The target was a 14-3-3 domain-containing protein from the fungus Zymoseptoria: MLHSNTTRKRALNKQETERALYLSLYELMNRASTVGDEETAFALASILAQDEHCPILYRAHAHMLLGLWLDAPESIEHAKEAITMLEEDYYDELEADGRLQDFDREQVALAKRILRMAEEKAAAVEKNVEADIGCAGPE

The starting binder was a 115-residue nanobody, numbered sequentially along its chain: EVQLVESGGGLVQTGDSLRLSCAASGSVAGALSWAWFRQAPGKQRELVARVFLFGNTEYADFAKVRFTISRDTAKQTVYLQMSSLRPEDTAVYYCAVKYDRRDYWGQGTQVTVSS

A model of the two together, with the target as the first chain:
């Protein structure tokens, strides 16, 4: 066990470096979304959503952004995945740690609103396609 | 149709505190950010503070210590708490929302800080 302290120090340093990296990518994703840089925002959201080492909250937020930007069915699938991550993985961790707060409850509510928005957009597109086929109804 | 209404501006003295509010009419659920900007006479509009969709914040250097942005998602309202006000904070303060790939702006509220 002569090297256990050095190995533990390296593992902790690697964890801290990974957290700093994911935070930087997460902040860049959010800023790109805000300024309308769609290519950067989608690339980062796609990368973070798929990365098993990315913190659960950042992954869920990446899925939520994809749910806002993409069309059905992908938008709906991403919004559902965010809800699942938040309700089944993230909440259990916070509840066990005694740190569940109003902010965290708001994240699930937000993900559910994004799902409803994606479903409403999909329904509206179906109505417009019906109208464009030249029929005002089933006549 | 999104309309933003700022309130809470006014004339105050150096060292005073003031809280600005901005409420949205119409749904902005899923807005990517809410922000406060300010513009003094003869100067360019500048960012004061921003809160992103997921609750993280960004502040201009002059605002980092003295100002706090917060929001109430249920009321669709964002706030700017300003402390230790100085004459150089005198400006028209504007609320902005990034929603559905568009920027929406309020009409502004005047803040005047006297010596």
């Amino acid at each position: 066990m002569l090297h256990s302290n050095t190995t533990r120090k390296r593992a902790l340093n690697k964890q801290e470096t990974e957290r700093a990296l994911y935070l930087s990518l997460y902040e860049l994703m959010n800023r790109a979304s805000t300024v309308g840089d769609e290519e950067t925002a989608f690339a980062l959201a796609s990368i973070l959503a798929q990365d098993e080492h990315c913190p659960i909250l950042y992954r869920a937020h990446a899925h939520m952004l994809l749910g806002l930007w993409l069309d059905a069915p992908e938008s709906i699938e991403h919004a559902k995945e965010a809800i699942t991550m938040l309700e089944e993985d993230y909440y259990d961790e916070l509840e066990a740690d005694g740190r569940l707060q109003d902010f965290d409850r708001e994240q699930v509510a937000l993900a559910k609103r994004i799902l409803r928005m994606a479903e409403e957009k999909a329904a509206a597109v179906e109505k417009n396609v019906e109208a464009d086929i030249g029929c005002a109804g089933p006549e | 149709e999104v309309q933003l209404v700022e309130s809470g501006g006014g004339l105050v003295q150096t060292g005073d505190s003031l809280r600005l509010s901005c409420a949205a009419s119409g749904s902005v659920a899923g807005a990517l950010s809410w922000a406060w900007f300010r513009q003094a006479p003869g100067k360019q509009r500048e960012l004061v503070a921003r809160v992103f969709l997921f609750g993280n914040t960004e502040y201009a250097d002059f605002a980092k210590v003295r100002f706090t942005i917060s929001r109430d998602t249920a009321k669709q309202t964002v706030y700017l708490q300003m402390s230790s006000l100085r004459p150089e904070d005198t400006a028209v303060y504007y609320c902005a929302v990034k929603y559905d790939r568009r920027d929406y702006w309020g009409q502004g509220t005047q803040v005047t800080v006297s010596s």

The site was largely helical. It offered a mostly hydrophobic patch (Y26, H61, M64, L65, L68, W69, L110), a more polar stretch from N30 to V35, and a helix bearing R113, M117 and K121. Initially, the binder's CDR2 placed L53 and F54 on the patch and F52 against target N30 and T34. Its CDR1 reached target S33 through L32, while in CDR3, K98 met target T34 and R101 met target E38 and W69. Nothing was tested at the bench, so all structures and binding effects here are computed.

Round 1 introduced F52G, which was predicted to stabilize the complex greatly. The CDR2 phenylalanine had rested on target N30 and T34, whereas glycine only grazed T34. Yet binder S33 and N56 now hydrogen-bonded to T34, binder L32 reached target W69, and binder R50 no longer lay near the like charge of target R31. The ring had probably kept the loops from settling against the helix. This variant became the current lead.

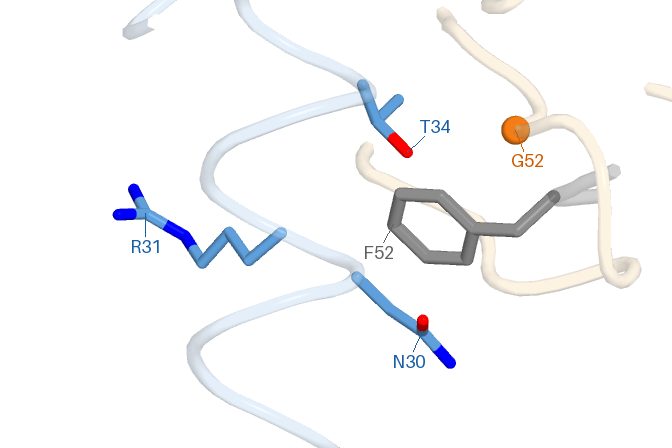
F52G beside target N30, R31 and T34, with the old side chain gray, the new one orange and target residues blue. Dashes in these pictures mark polar contacts in a single prediction; the description keeps to bonds found in a majority of the models.

In round 2, G30Y+Y99T was inferior by the score. The new CDR1 tyrosine packed on target L68 and M117, which glycine had only brushed, but threonine in CDR3 gave up Y99's contact with M117. Salt bridges from binder D100 and R101 to target K121 and E38 also vanished. The new packing apparently did not repay these losses.

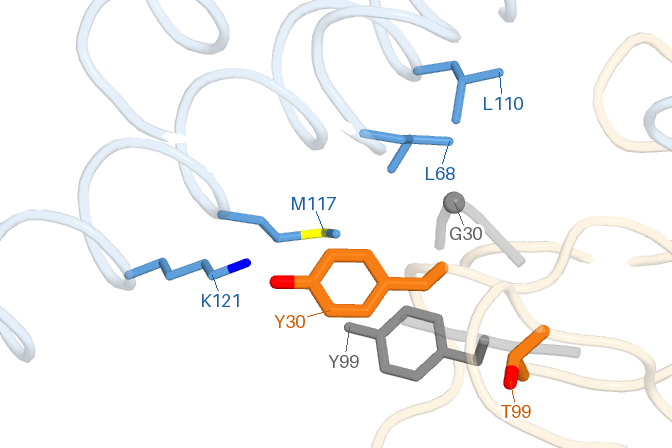
G30Y+Y99T with target L68, L110, M117 and K121.

Round 3 tested S27G+F54L, expected to be a much weaker binder. Position 27 in CDR1 hardly engaged the target in either form. Leucine at 54 kept target H61 and L65 and picked up N30, but lost M64 and L110, suggesting that it covered the patch less well than a flat ring. Glycine may also have loosened CDR1.

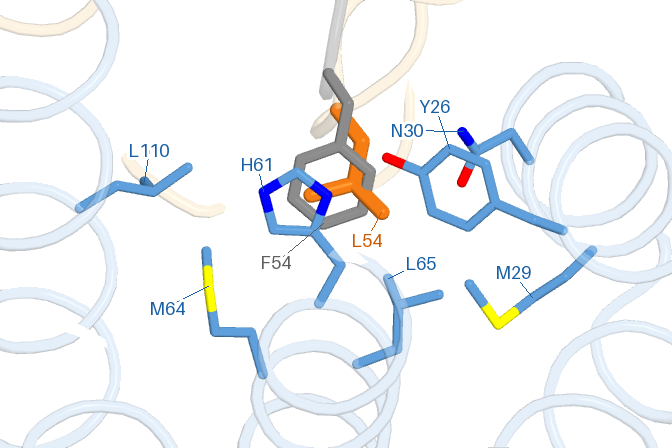
F54L with target Y26, N30, H61, M64, L65 and L110.

S27E+L53Y, in round 4, underperformed in silico. Glutamate gave the previously unengaged position 27 a salt bridge to target R113, and tyrosine at 53 traded target L110 for L68 and I114. Meanwhile binder R101 lost its pairing with target E38. An added salt bridge was thus no guarantee of improvement.

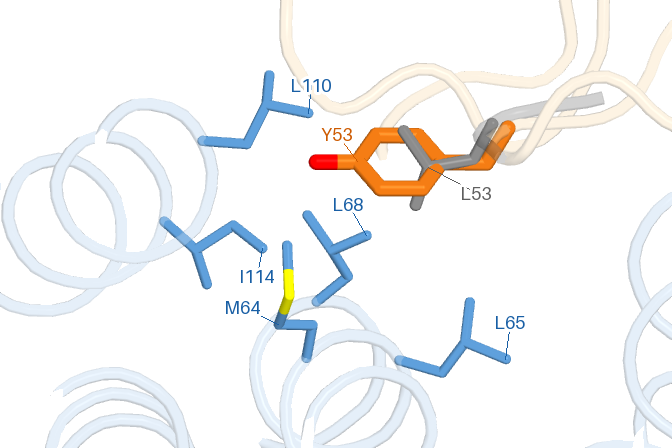
L53Y with target M64, L65, L68, L110 and I114.

Round 5 brought R50Q+K98S, which was expected to help. Arginine in CDR2 had lain against target T34 and V35; glutamine stayed on T34 and hydrogen-bonded to its backbone. Serine in CDR3 abandoned the lysine's contact with target G36. Binder N56 gained a hydrogen bond to the backbone of target N30, though binder S33 lost its bond to T34. Shedding long, positive side chains near target R31 plausibly eased the approach. Both replacements entered the current lead.

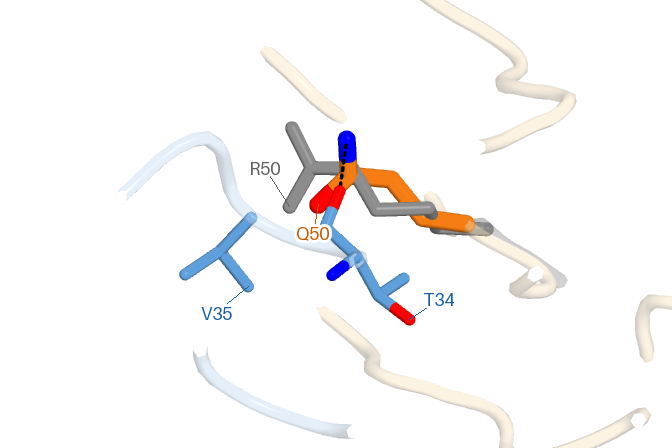
R50Q with target T34 and V35.

In round 6, L32I+L53G was predicted to destabilize the complex severely. Binder L32 had lightly touched target residues including L68 and W69, and L53 had packed on target L110. The variant could not be placed reliably, so its contacts were unknown, although glycine would leave no side chain to cover L110.

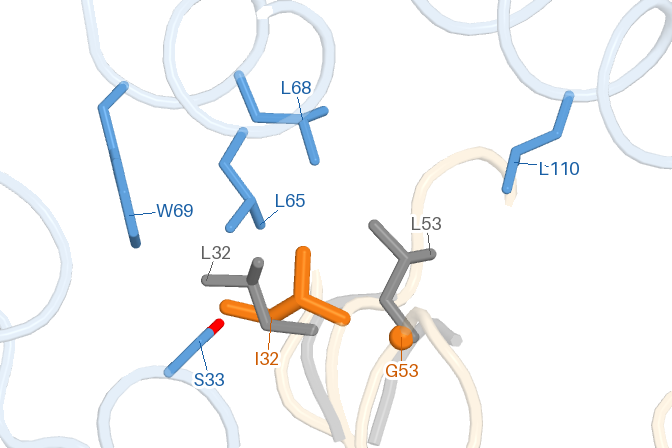
L32I+L53G laid onto the earlier pose, with target S33, L65, L68, W69 and L110.

L32Q+F54P followed in round 7 and was far inferior by the score, with no dependable binding geometry. Glutamine put a polar group where leucine had skirted hydrophobic residues. Proline removed the ring lying on target H61, M64, L65 and L110 and would also constrain the CDR2 backbone. Either could have been responsible.

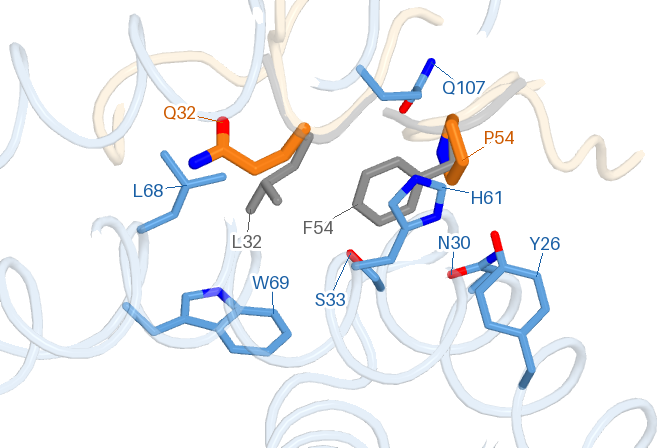
L32Q+F54P laid onto the earlier pose, with target Y26, N30, S33, H61, L68, W69 and Q107.

Round 8 tried E58W+R101K, which was expected to hurt. Tryptophan in CDR2 still packed on target R31 but could not reproduce the glutamate's salt bridge. Lysine barely reached target W69, where arginine had both packed and hydrogen-bonded to the backbone. Keeping the charge at 101 did not keep the contacts, perhaps because lysine lacks the broad guanidinium group.

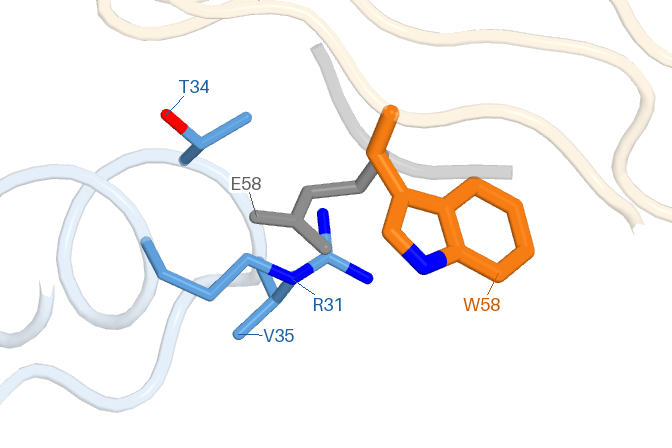
E58W with target R31, T34 and V35.

The round 9 variant, A29D+F54H, underperformed badly in silico and yielded no trustworthy pose. Alanine in CDR1 had packed on target R113, which aspartate might in principle have complemented. Histidine, however, offered a smaller, more polar ring than phenylalanine, probably a poor match for target M64, L65 and L110.

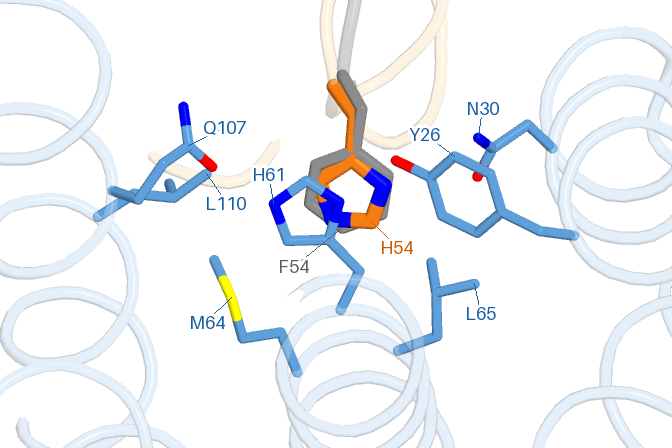
F54H with target Y26, N30, H61, M64, L65, Q107 and L110.

Round 10 combined G30W+F54S and was expected to give a far weaker binder. The nanobody adopted a different pose. Tryptophan, replacing a glycine at the interface's edge, took over F54's former partners, target H61, M64, L65 and L110, while the backbone at S54 hydrogen-bonded to target R113. The patch seemed to attract an aromatic ring even at the cost of reorienting the binder.

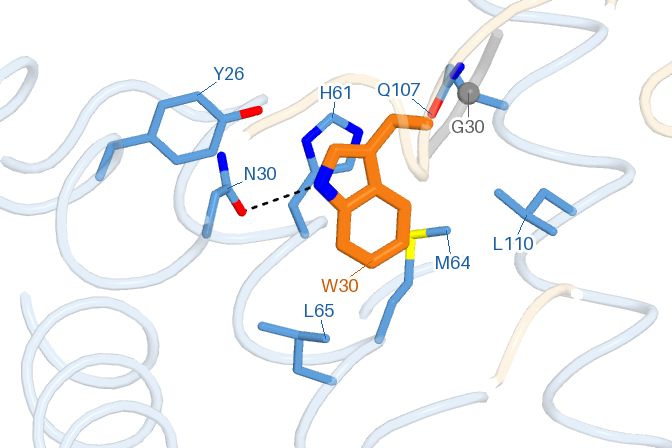
G30W with the old binder laid onto the new pose, showing target N30, H61, M64, L65, Q107 and L110.

In round 11, L32W+F54Y was predicted to destabilize the complex. Tryptophan packed on target W69 in place of leucine's scattered light contacts. Tyrosine retained target H61, M64 and L65 and hydrogen-bonded to the H61 backbone, but lost L110. Accommodating the hydroxyl may have shifted the ring, though the bulk at 32 could equally have mattered.

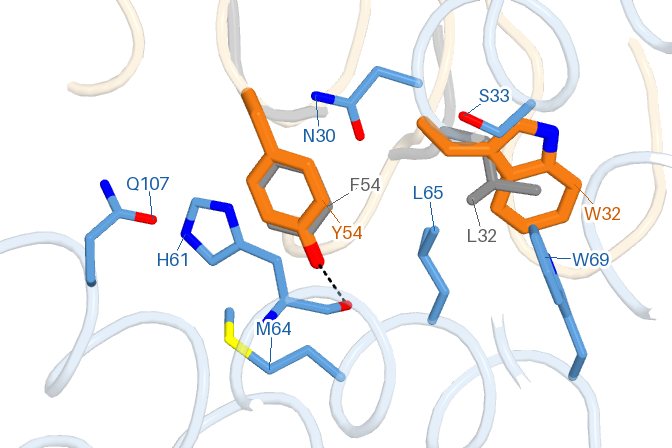
L32W+F54Y with target N30, S33, H61, M64, L65, W69 and Q107.

F54L+Y99L, in round 12, was inferior by the score. Leucine at 54 again gained target N30 while losing M64 and L110. Leucine at 99 did not maintain the tyrosine's contact with target M117, and binder R101 stopped packing on target W69. Hydrophobic character alone seemed insufficient without the reach of a ring.

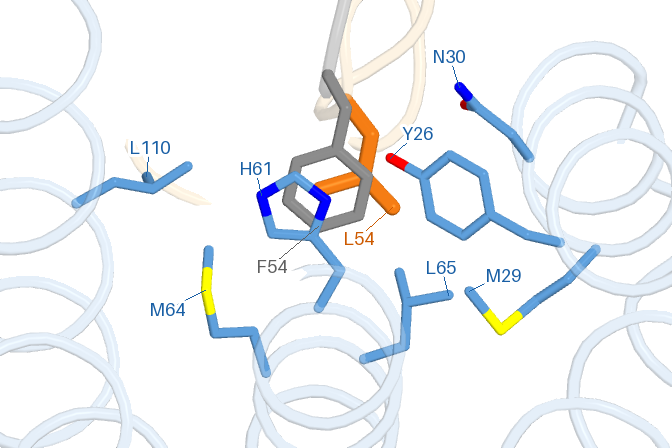
F54L with target Y26, N30, H61, M64, L65 and L110.

Round 13 examined A29P+F54M, which was expected to hurt. Proline packed on target R113 as alanine had. The flexible methionine lay against target N30 and H61 but left M64, L65 and L110 behind, the more visible explanation for the decline.

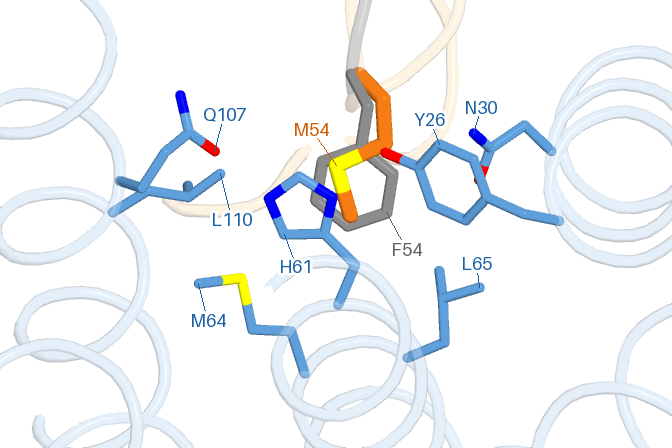
F54M with target Y26, N30, H61, M64, L65, Q107 and L110.

In round 14, G30E+D100Y was about level by the score. Glutamate added packing and a salt bridge to target R113 where glycine had made little contact. Tyrosine in CDR3 exchanged the aspartate's M117 contact and K121 salt bridge for packing on target L68 and K121 and a hydrogen bond to the A118 backbone. Gains and losses may have cancelled, and the current lead stayed unchanged.

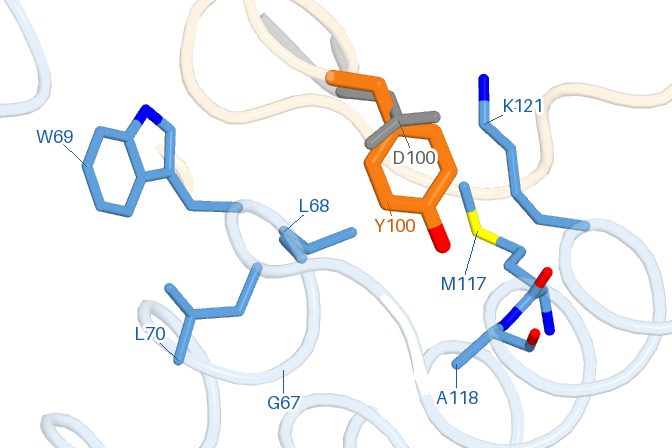
D100Y with the old binder laid onto the new pose, showing target L68, W69, M117, A118 and K121.

Round 15 introduced F54R+Y99R, predicted to destabilize the complex sharply, and no convincing pose emerged. The replaced rings had rested on the hydrophobic patch and on target M117. Burying charge in the patch, and adding more near target R113 and K121, would both be expected to be costly.

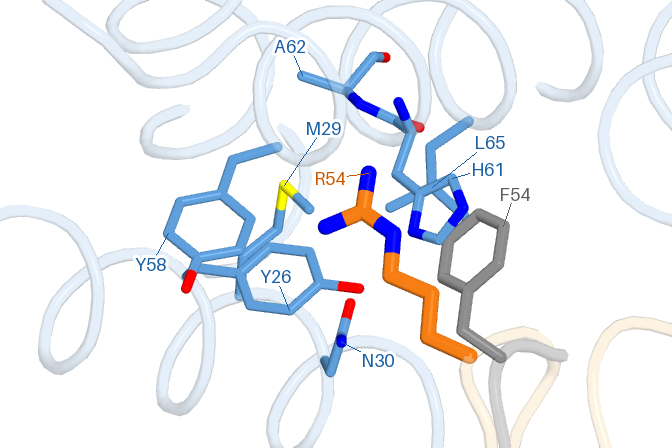
F54R laid onto the earlier pose, with target Y26, M29, N30, Y58, H61, A62 and L65.

S33L+D100T underperformed by a wide margin in silico in round 16. Leucine in CDR1 packed on target T34 as serine had, but binder Q50 and N56 lost their hydrogen bonds to the neighboring target backbone, suggesting crowding. Threonine gave up the aspartate's contacts with target M117 and K121 and, unlike the tyrosine of round 14, supplied nothing instead.

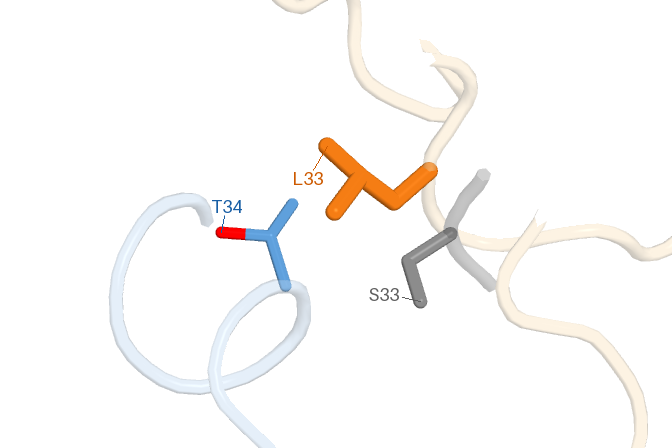
S33L with target T34.

In round 17, A29S+Q50G was superior by the score and became the current lead. Position 29 kept its packing on target R113 and added a hydrogen bond involving the backbone. Glycine surrendered the glutamine's bond to target T34, but binder E58 now packed on T34, framework L47 on target V35, and binder L53 on target L68. Removing bulk may again have allowed a closer fit, though neither replacement was tried alone.

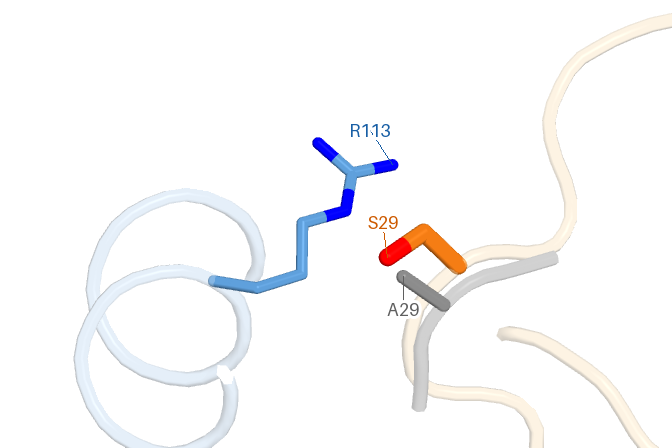
A29S with target R113.

The best design overall carried A29S+R50G+F52G+K98S. It had a confidently modelled interface and was expected to be a much stronger binder than the starting nanobody: EVQLVESGGGLVQTGDSLRLSCAASGSVSGALSWAWFRQAPGKQRELVAGVGLFGNTEYADFAKVRFTISRDTAKQTVYLQMSSLRPEDTAVYYCAVSYDRRDYWGQGTQVTVSS

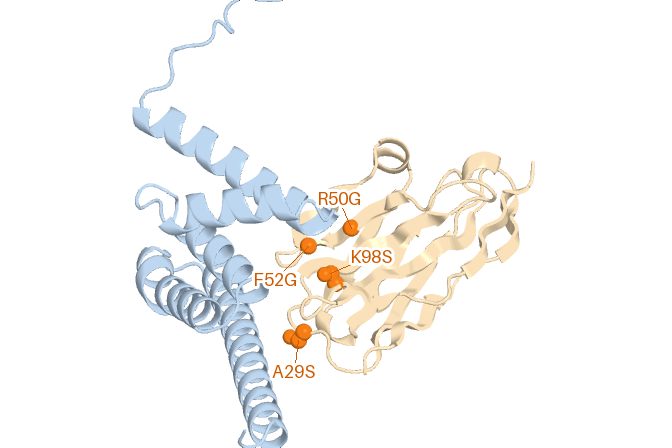
The final complex, with the target pale blue, the binder pale orange and side chains that differ from the start shown as orange spheres.

For this target, the predictions favored phenylalanine at binder position 54, spanning target H61, M64, L65 and L110, with leucines at 53 and 32 against target L68, L110 and W69. Every variant that replaced F54 fared worse, although each carried a second replacement. Facing target T34, they favored small residues: glycine at 52, the only replacement tested alone, along with glycine at 50 and serines at 33 and 98. These appeared to leave room for binder N56 to hydrogen-bond to target N30 and T34, and for binder E58 to pair with target R31.

Elsewhere, the preferred design held target R113 with S29, M117 with Y99, K121 with D100, and W69 and D71 with R101. The predictions argued against crowding target T34, putting polar or charged groups on the hydrophobic patch, and shortening the CDR3 side chains at positions 99 to 101.